# Designing a minibinder against a staphylococcal NAD-binding protein

A proline set in a helix, among alanines and charged side chains, marks the binding site on this NAD-binding protein from Staphylococcus. The binder is a 93-residue miniprotein. All structures and outcomes here are computed, and none has been tested by experiment.

Target sequence, possibly a single domain: MSVGEVGSGSVVKLANQIIVNTNIAALSEAVVLAKKFNIDLEAMYQAIKGGLAGSTVMDAKFPKMIAEDYQPGGTLNINLKDLKNVTSTADTVGLTLPVANQIKEIYKSEVAQGNGLNDHSGIIKYFENINNM

Starting binder: SAAEFERLKKRATRLFSAAQQKLEREAEENNLFFLFSSSSSGSGGGNSPEAQRLRRIAREIADGFVPSLRAARQGDLEPMRAQAQALRDFIAQ

Here is the predicted structure of the unmutated complex.
Amino acid sequence: MSVGEVGSGSVVKLANQIIVNTNIAALSEAVVLAKKFNIDLEAMYQAIKGGLAGSTVMDAKFPKMIAEDYQPGGTLNINLKDLKNVTSTADTVGLTLPVANQIKEIYKSEVAQGNGLNDHSGIIKYFENINNM
Amino acid sequence: SAAEFERLKKRATRLFSAAQQKLEREAEENNLFFLFSSSSSGSGGGNSPEAQRLRRIAREIADGFVPSLRAARQGDLEPMRAQAQALRDFIAQ
């Protein structure tokens, strides 16, 4: 029996979840920065969505951050579960994933605060809370 | 009024979320949904013509919705009412 062997489709899903969840967290942090400087968030979206920062993640999540409405969607519990699967799989093959590990700890912290049922975009509350916003 | 703004914003944002869910179901039907769930059908081309269409539609929906939030915050609710109707029409397709 092959222990730790994962099919190609499952590895692609794990790789995808690193990128998706990192993008949501990075977007959240960028929005907090923009809020602190009183940036027009709607104008910011228009300015960056077409460039290298743009993604399907941005199109789905930035509007909810602007609206400040975090009804799920998919939940933060799902984000954390996926990131735990990423890091667990990496451990079985001796692979070090610093970005995934750091992002996992951010999602874990927000879930531990009791916000695990918020939409994925609700990870922004972690960044707001540590900055007293 | 502030109460009217909040009710409309909540309704329009829920319609936005429902429109995104419709796109997710269409992605699953084209075997792209495995990126968000353990769909039973599996496998998909991330850059297929259908994937490109779904990404374009997601952008168009955000492009309509985001300016309506700005207008509503500035006191003009009509763009958001129009956007809510457009989202309802899209969901009904």

The proline is target P63, which binder F16 meets from helix 1, and binder F65 and V66 from helix 2. Nearby, binder R59, D63, R70 and R73 form salt bridges. Each step makes replacements in the best design so far and is judged against it.

## A62Q and V66A

With A62Q and V66A, the binder is far less likely to bind, by the model. Binder A62 originally lies against target Y45 and D59, and binder V66 against target E42, Y45, P63 and I66. The variant cannot be placed reliably. Glutamine may crowd one position while alanine underfills the other.

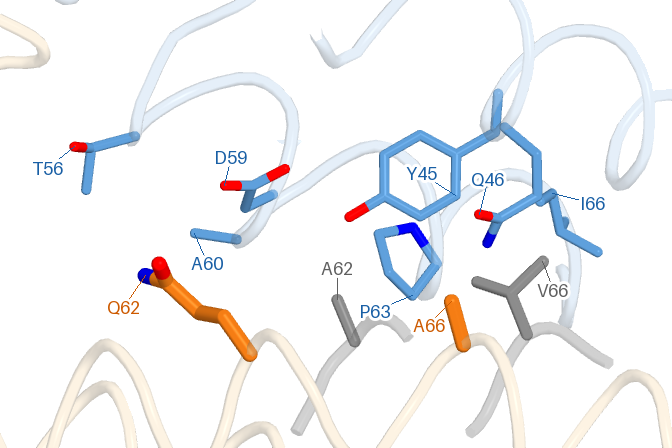
A62Q and V66A near target Y45, D59, P63 and I66, with old side chains gray, new ones orange and target residues blue. Throughout, dashed lines are the polar contacts of just the one model drawn; the description keeps to bonds found in a majority of the models.

## Q20F

Q20F is predicted to bind more tightly. The glutamine touches target A60, while phenylalanine also reaches target D59, plausibly burying more surface. Elsewhere, binder R73 trades its salt bridge with target D40 for a hydrogen bond to the target I66 backbone, and the binder S38 backbone bonds to target Q17. Q20F is carried forward.

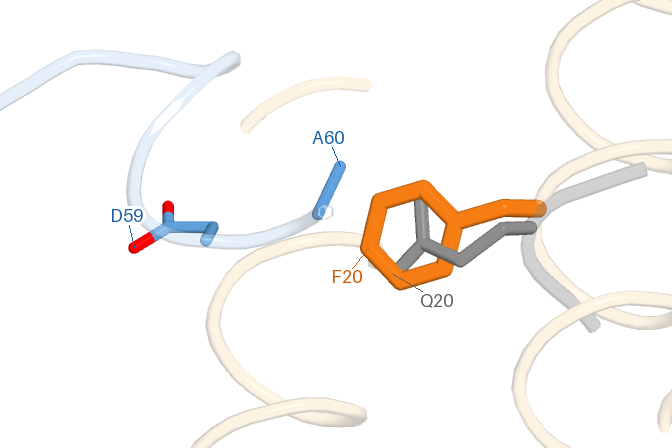
Q20F beside target D59 and A60.

## A2E and S40E

Together, A2E and S40E are predicted to be harmless. Binder position 2 has no lasting target contact either way, and loop position 40 loses only a glancing touch on target K13. Neither glutamate finds a steady partner, and neither is kept.

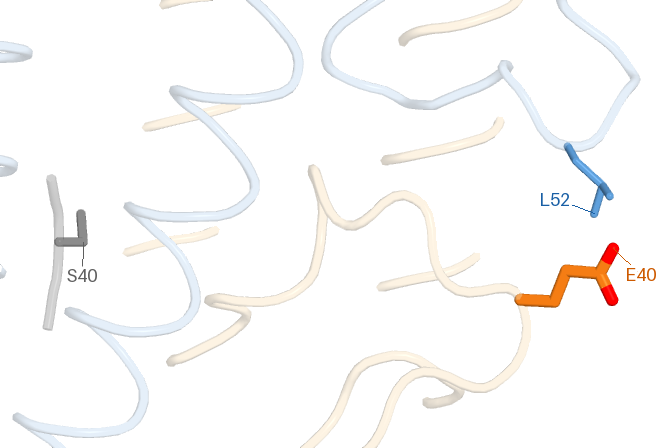
S40E near target L52, with the old binder superposed on the new pose.

## S38F

S38F is expected to leave affinity about the same. The binder's backbone hydrogen bond to target Q17 disappears, and the ring makes no stable contact, suggesting that this bond matters little. Serine stays.

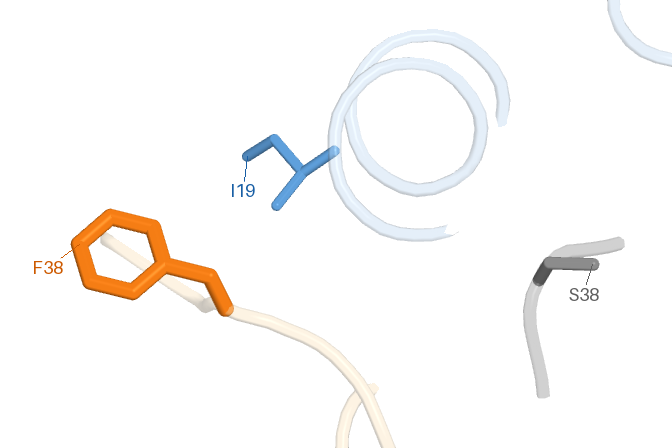
S38F near target I19, with the old binder overlaid on the new pose.

## F20N and F34V

The pair F20N and F34V neither helps nor hurts appreciably in the model. Asparagine retains target A60 but loses D59. Binder position 34 leaves target V12, K13 and N16 and only grazes T56. New contacts, binder Q21 with target G73 and binder F33 with target K13, may compensate, so the ring at position 20 appears dispensable in this setting. The pair is not adopted.

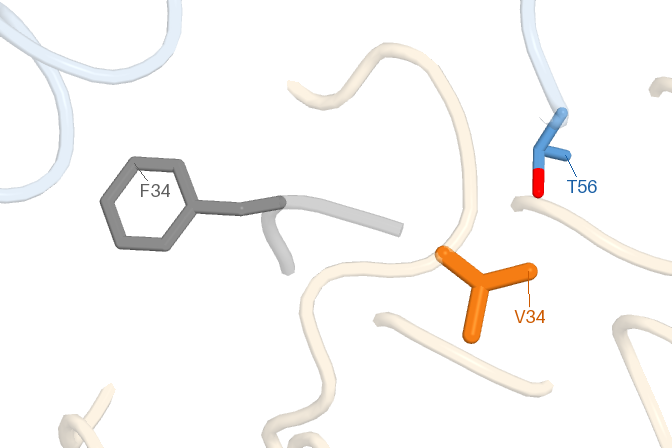
F34V near target T56, with the old binder superposed on the new pose.

## F16W and F34L

F16W with F34L is predicted to bind much more weakly and is discarded. Tryptophan touches the same target residues as binder F16, namely A60, P63 and K64. Leucine keeps only a trace of contact with target N16. Since position 34 tolerates valine in the previous step, the bulkier tryptophan is the likelier cause, though the contacts show no clear defect there.

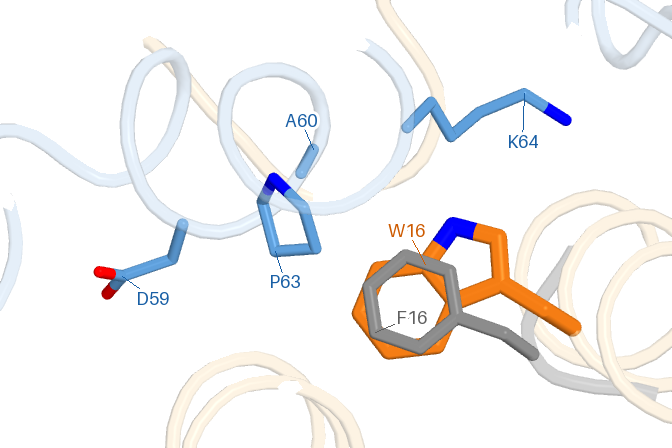
F16W beside target D59, A60, P63 and K64.

## R70S and R73M

Combining R70S and R73M is expected to reduce affinity sharply. Binder R70 forms a salt bridge with target D40, while binder R73 pairs with target E42 and bonds to the target I66 backbone. Without them, the model finds no dependable binding arrangement. This acidic patch probably needs a positive partner, and both arginines stay.

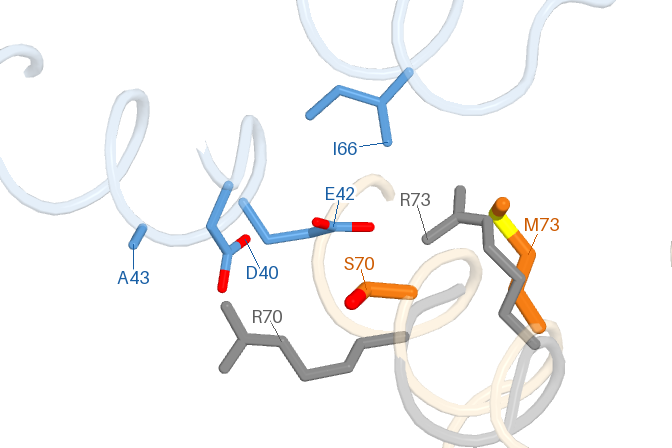
R70S and R73M near target D40, E42 and I66, with the variant overlaid on the earlier design's pose.

## R59M and A62V

R59M and A62V are jointly predicted to be very harmful and are dropped. Binder R59 makes a salt bridge with target D59 and a hydrogen bond to the target K49 backbone. Methionine can make neither and merely brushes the aspartate. Valine retains the alanine's contacts with target Y45 and D59, so the lost polar bonds, the added bulk or both could be responsible.

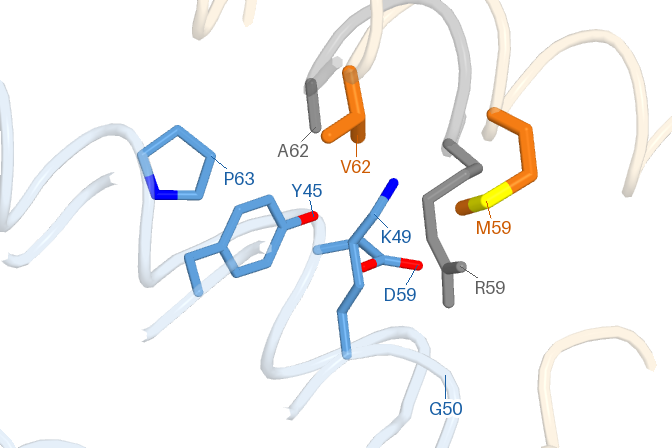
R59M and A62V near target Y45, K49, D59 and P63.

## K9W and F16R

By the model, K9W with F16R makes binding far less likely. Binder K9 had bonded to the target A67 backbone and binder F16 had covered target A60, P63 and K64, but the variant has no trustworthy placement. Arginine plausibly suits this partly nonpolar patch poorly, especially beside a lysine, although tryptophan may contribute. Neither is retained.

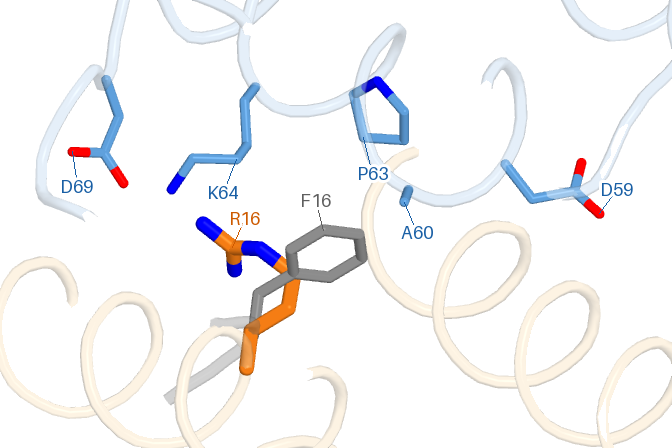
F16R near target A60, P63 and K64.

## K9V

On its own, K9V is predicted to be harmless. Valine loses the hydrogen bond to the target A67 backbone and only skims target A67 and D69. In the binder loop, F33 takes over target V12 and K13 as F34 moves to target T56. The lysine's bond seems optional, but with no gain from removing it, K9 stays.

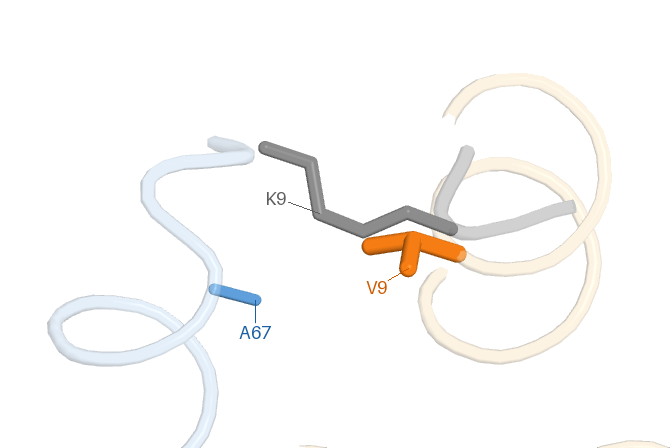
K9V beside target A67.

## K9A and F36Y

Little change in affinity is expected from K9A with F36Y. Alanine also gives up the bond to target A67. Binder position 36 moves from target T56 to Q17, V20 and H120, with tyrosine forming a hydrogen bond to the histidine. These extra loop contacts bring no net benefit, and the pair is set aside.

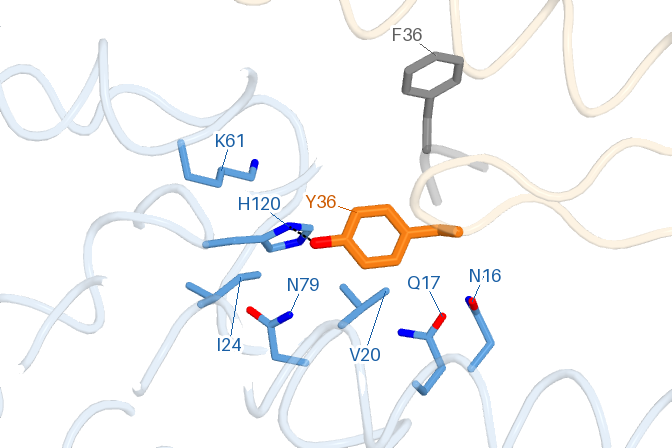
F36Y near target Q17, V20 and H120, with the old binder superposed on the new pose.

## S39G and A62I

S39G plus A62I is expected to hurt badly and is rejected. The binder S39 backbone had bonded to target K13, and binder A62 had rested on target Y45 and D59. The variant's placement is too uncertain to interpret. Glycine could loosen the loop, but a larger residue at position 62 again accompanies a steep decline, suggesting limited room.

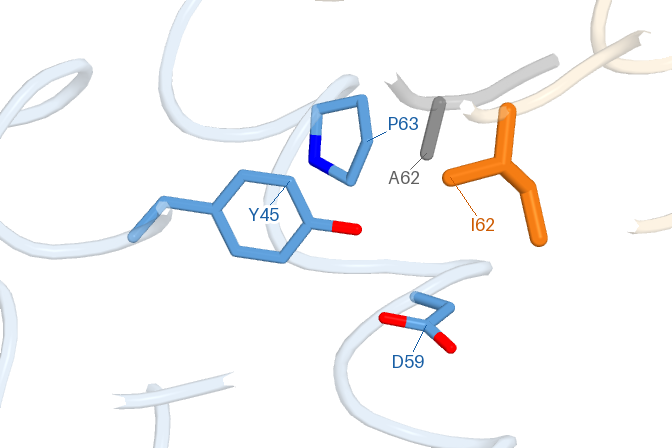
A62I near target Y45, D59 and P63.

## R55T

R55T makes the binder about as likely to bind as before, by the model. Either side chain only grazes target T56, so this arginine seems peripheral. Binder K10 gains contact with target Q71, while binder R73 loses its bond to target I66. The best design so far stands.

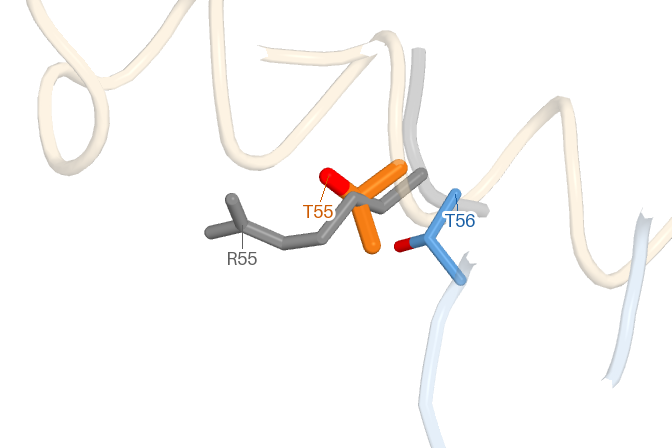
R55T beside target T56.

## A2E and T13V

Introducing A2E with T13V is expected to enhance affinity, and both are carried forward. Binder position 2 still has no steady target contact. Binder T13 touches target K64 and D69, whereas valine touches only D69, so the contacts do not explain the gain. Exchanging a hydroxyl for a methyl may ease burial, but valine is not tested alone.

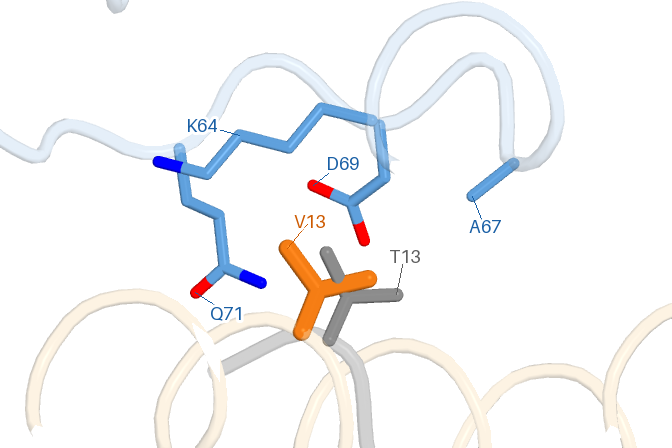
T13V near target K64, A67, D69 and Q71.

## V13L and A62V

The variant carrying V13L and A62V is predicted to bind far more weakly. Both replacements enlarge interface residues, binder V13 against target D69 and binder A62 against target Y45 and D59, and no reliable complex emerges. Crowding at position 62 would fit the earlier steps, though leucine may share the blame. Neither is kept.

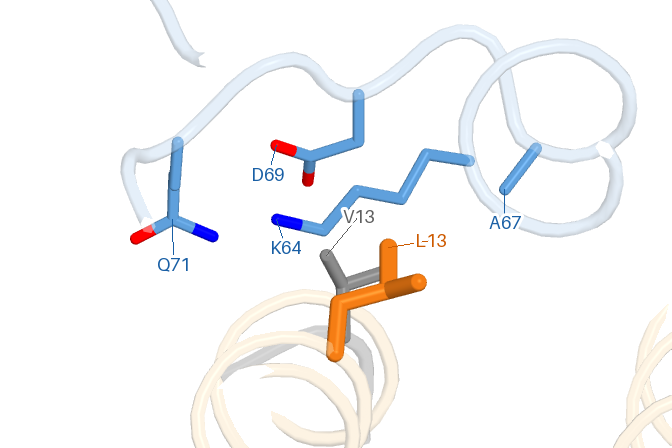
V13L near target K64, A67, D69 and Q71.

## G45D and F65M

G45D and F65M together are predicted to be helpful, and both are adopted. Binder position 45 makes no sustained target contact before or after. Methionine, like phenylalanine, lies against target P63, and its flexibility may allow a closer fit. Binder V13 also gains target K64, and binder F33 replaces F34 against target V12 and K13. The credit cannot be assigned to either replacement alone.

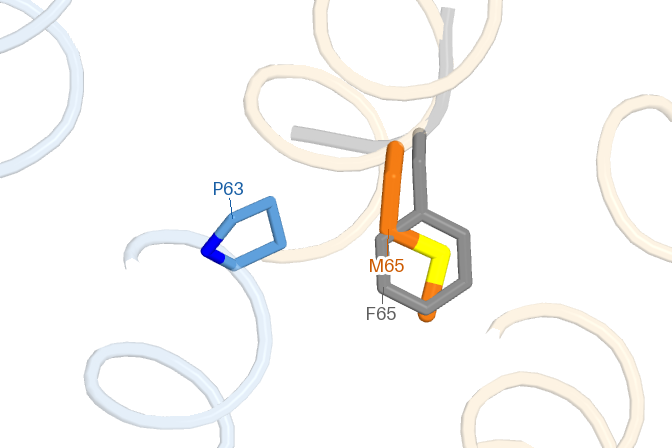
F65M beside target P63.

## The resulting design

The best design overall carries A2E, T13V, Q20F, G45D and F65M. It is predicted to bind much more tightly than the starting binder, with a confidently modelled interface.

Final binder: SEAEFERLKKRAVRLFSAAFQKLEREAEENNLFFLFSSSSSGSGDGNSPEAQRLRRIAREIADGMVPSLRAARQGDLEPMRAQAQALRDFIAQ

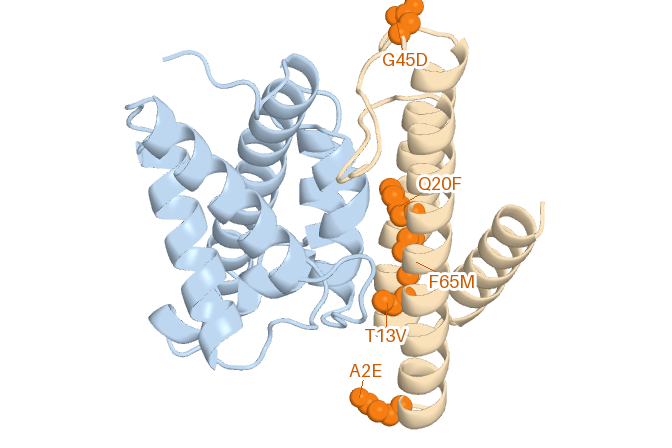
The final complex, with the target pale blue, the binder pale orange and side chains that differ from the start as orange spheres.

## What this target wants from a binder

The predictions favor a hydrophobic cluster around target P63, supplied by binder F16, M65, V66 and L69. Alongside it, they favor phenylalanine over the starting glutamine at binder position 20, against target A60, and they accommodate valine at position 13, against target K64 and D69. Binder position 62, facing target Y45 and D59, appears to need a small side chain such as alanine.

Around this core, the modelled interface uses complementary charges: binder R59 with target D59, binder D63 with target K49, and binder R70 and R73 near target D40 and E42. Binder positions 9 and 55 and much of the loop look more permissive.

The predictions argue against enlarging binder position 62, putting tryptophan or arginine at 16, shrinking V66, or removing R59 or the R70 and R73 pair. Each warning rests on paired replacements, so the individual contributions remain inferences.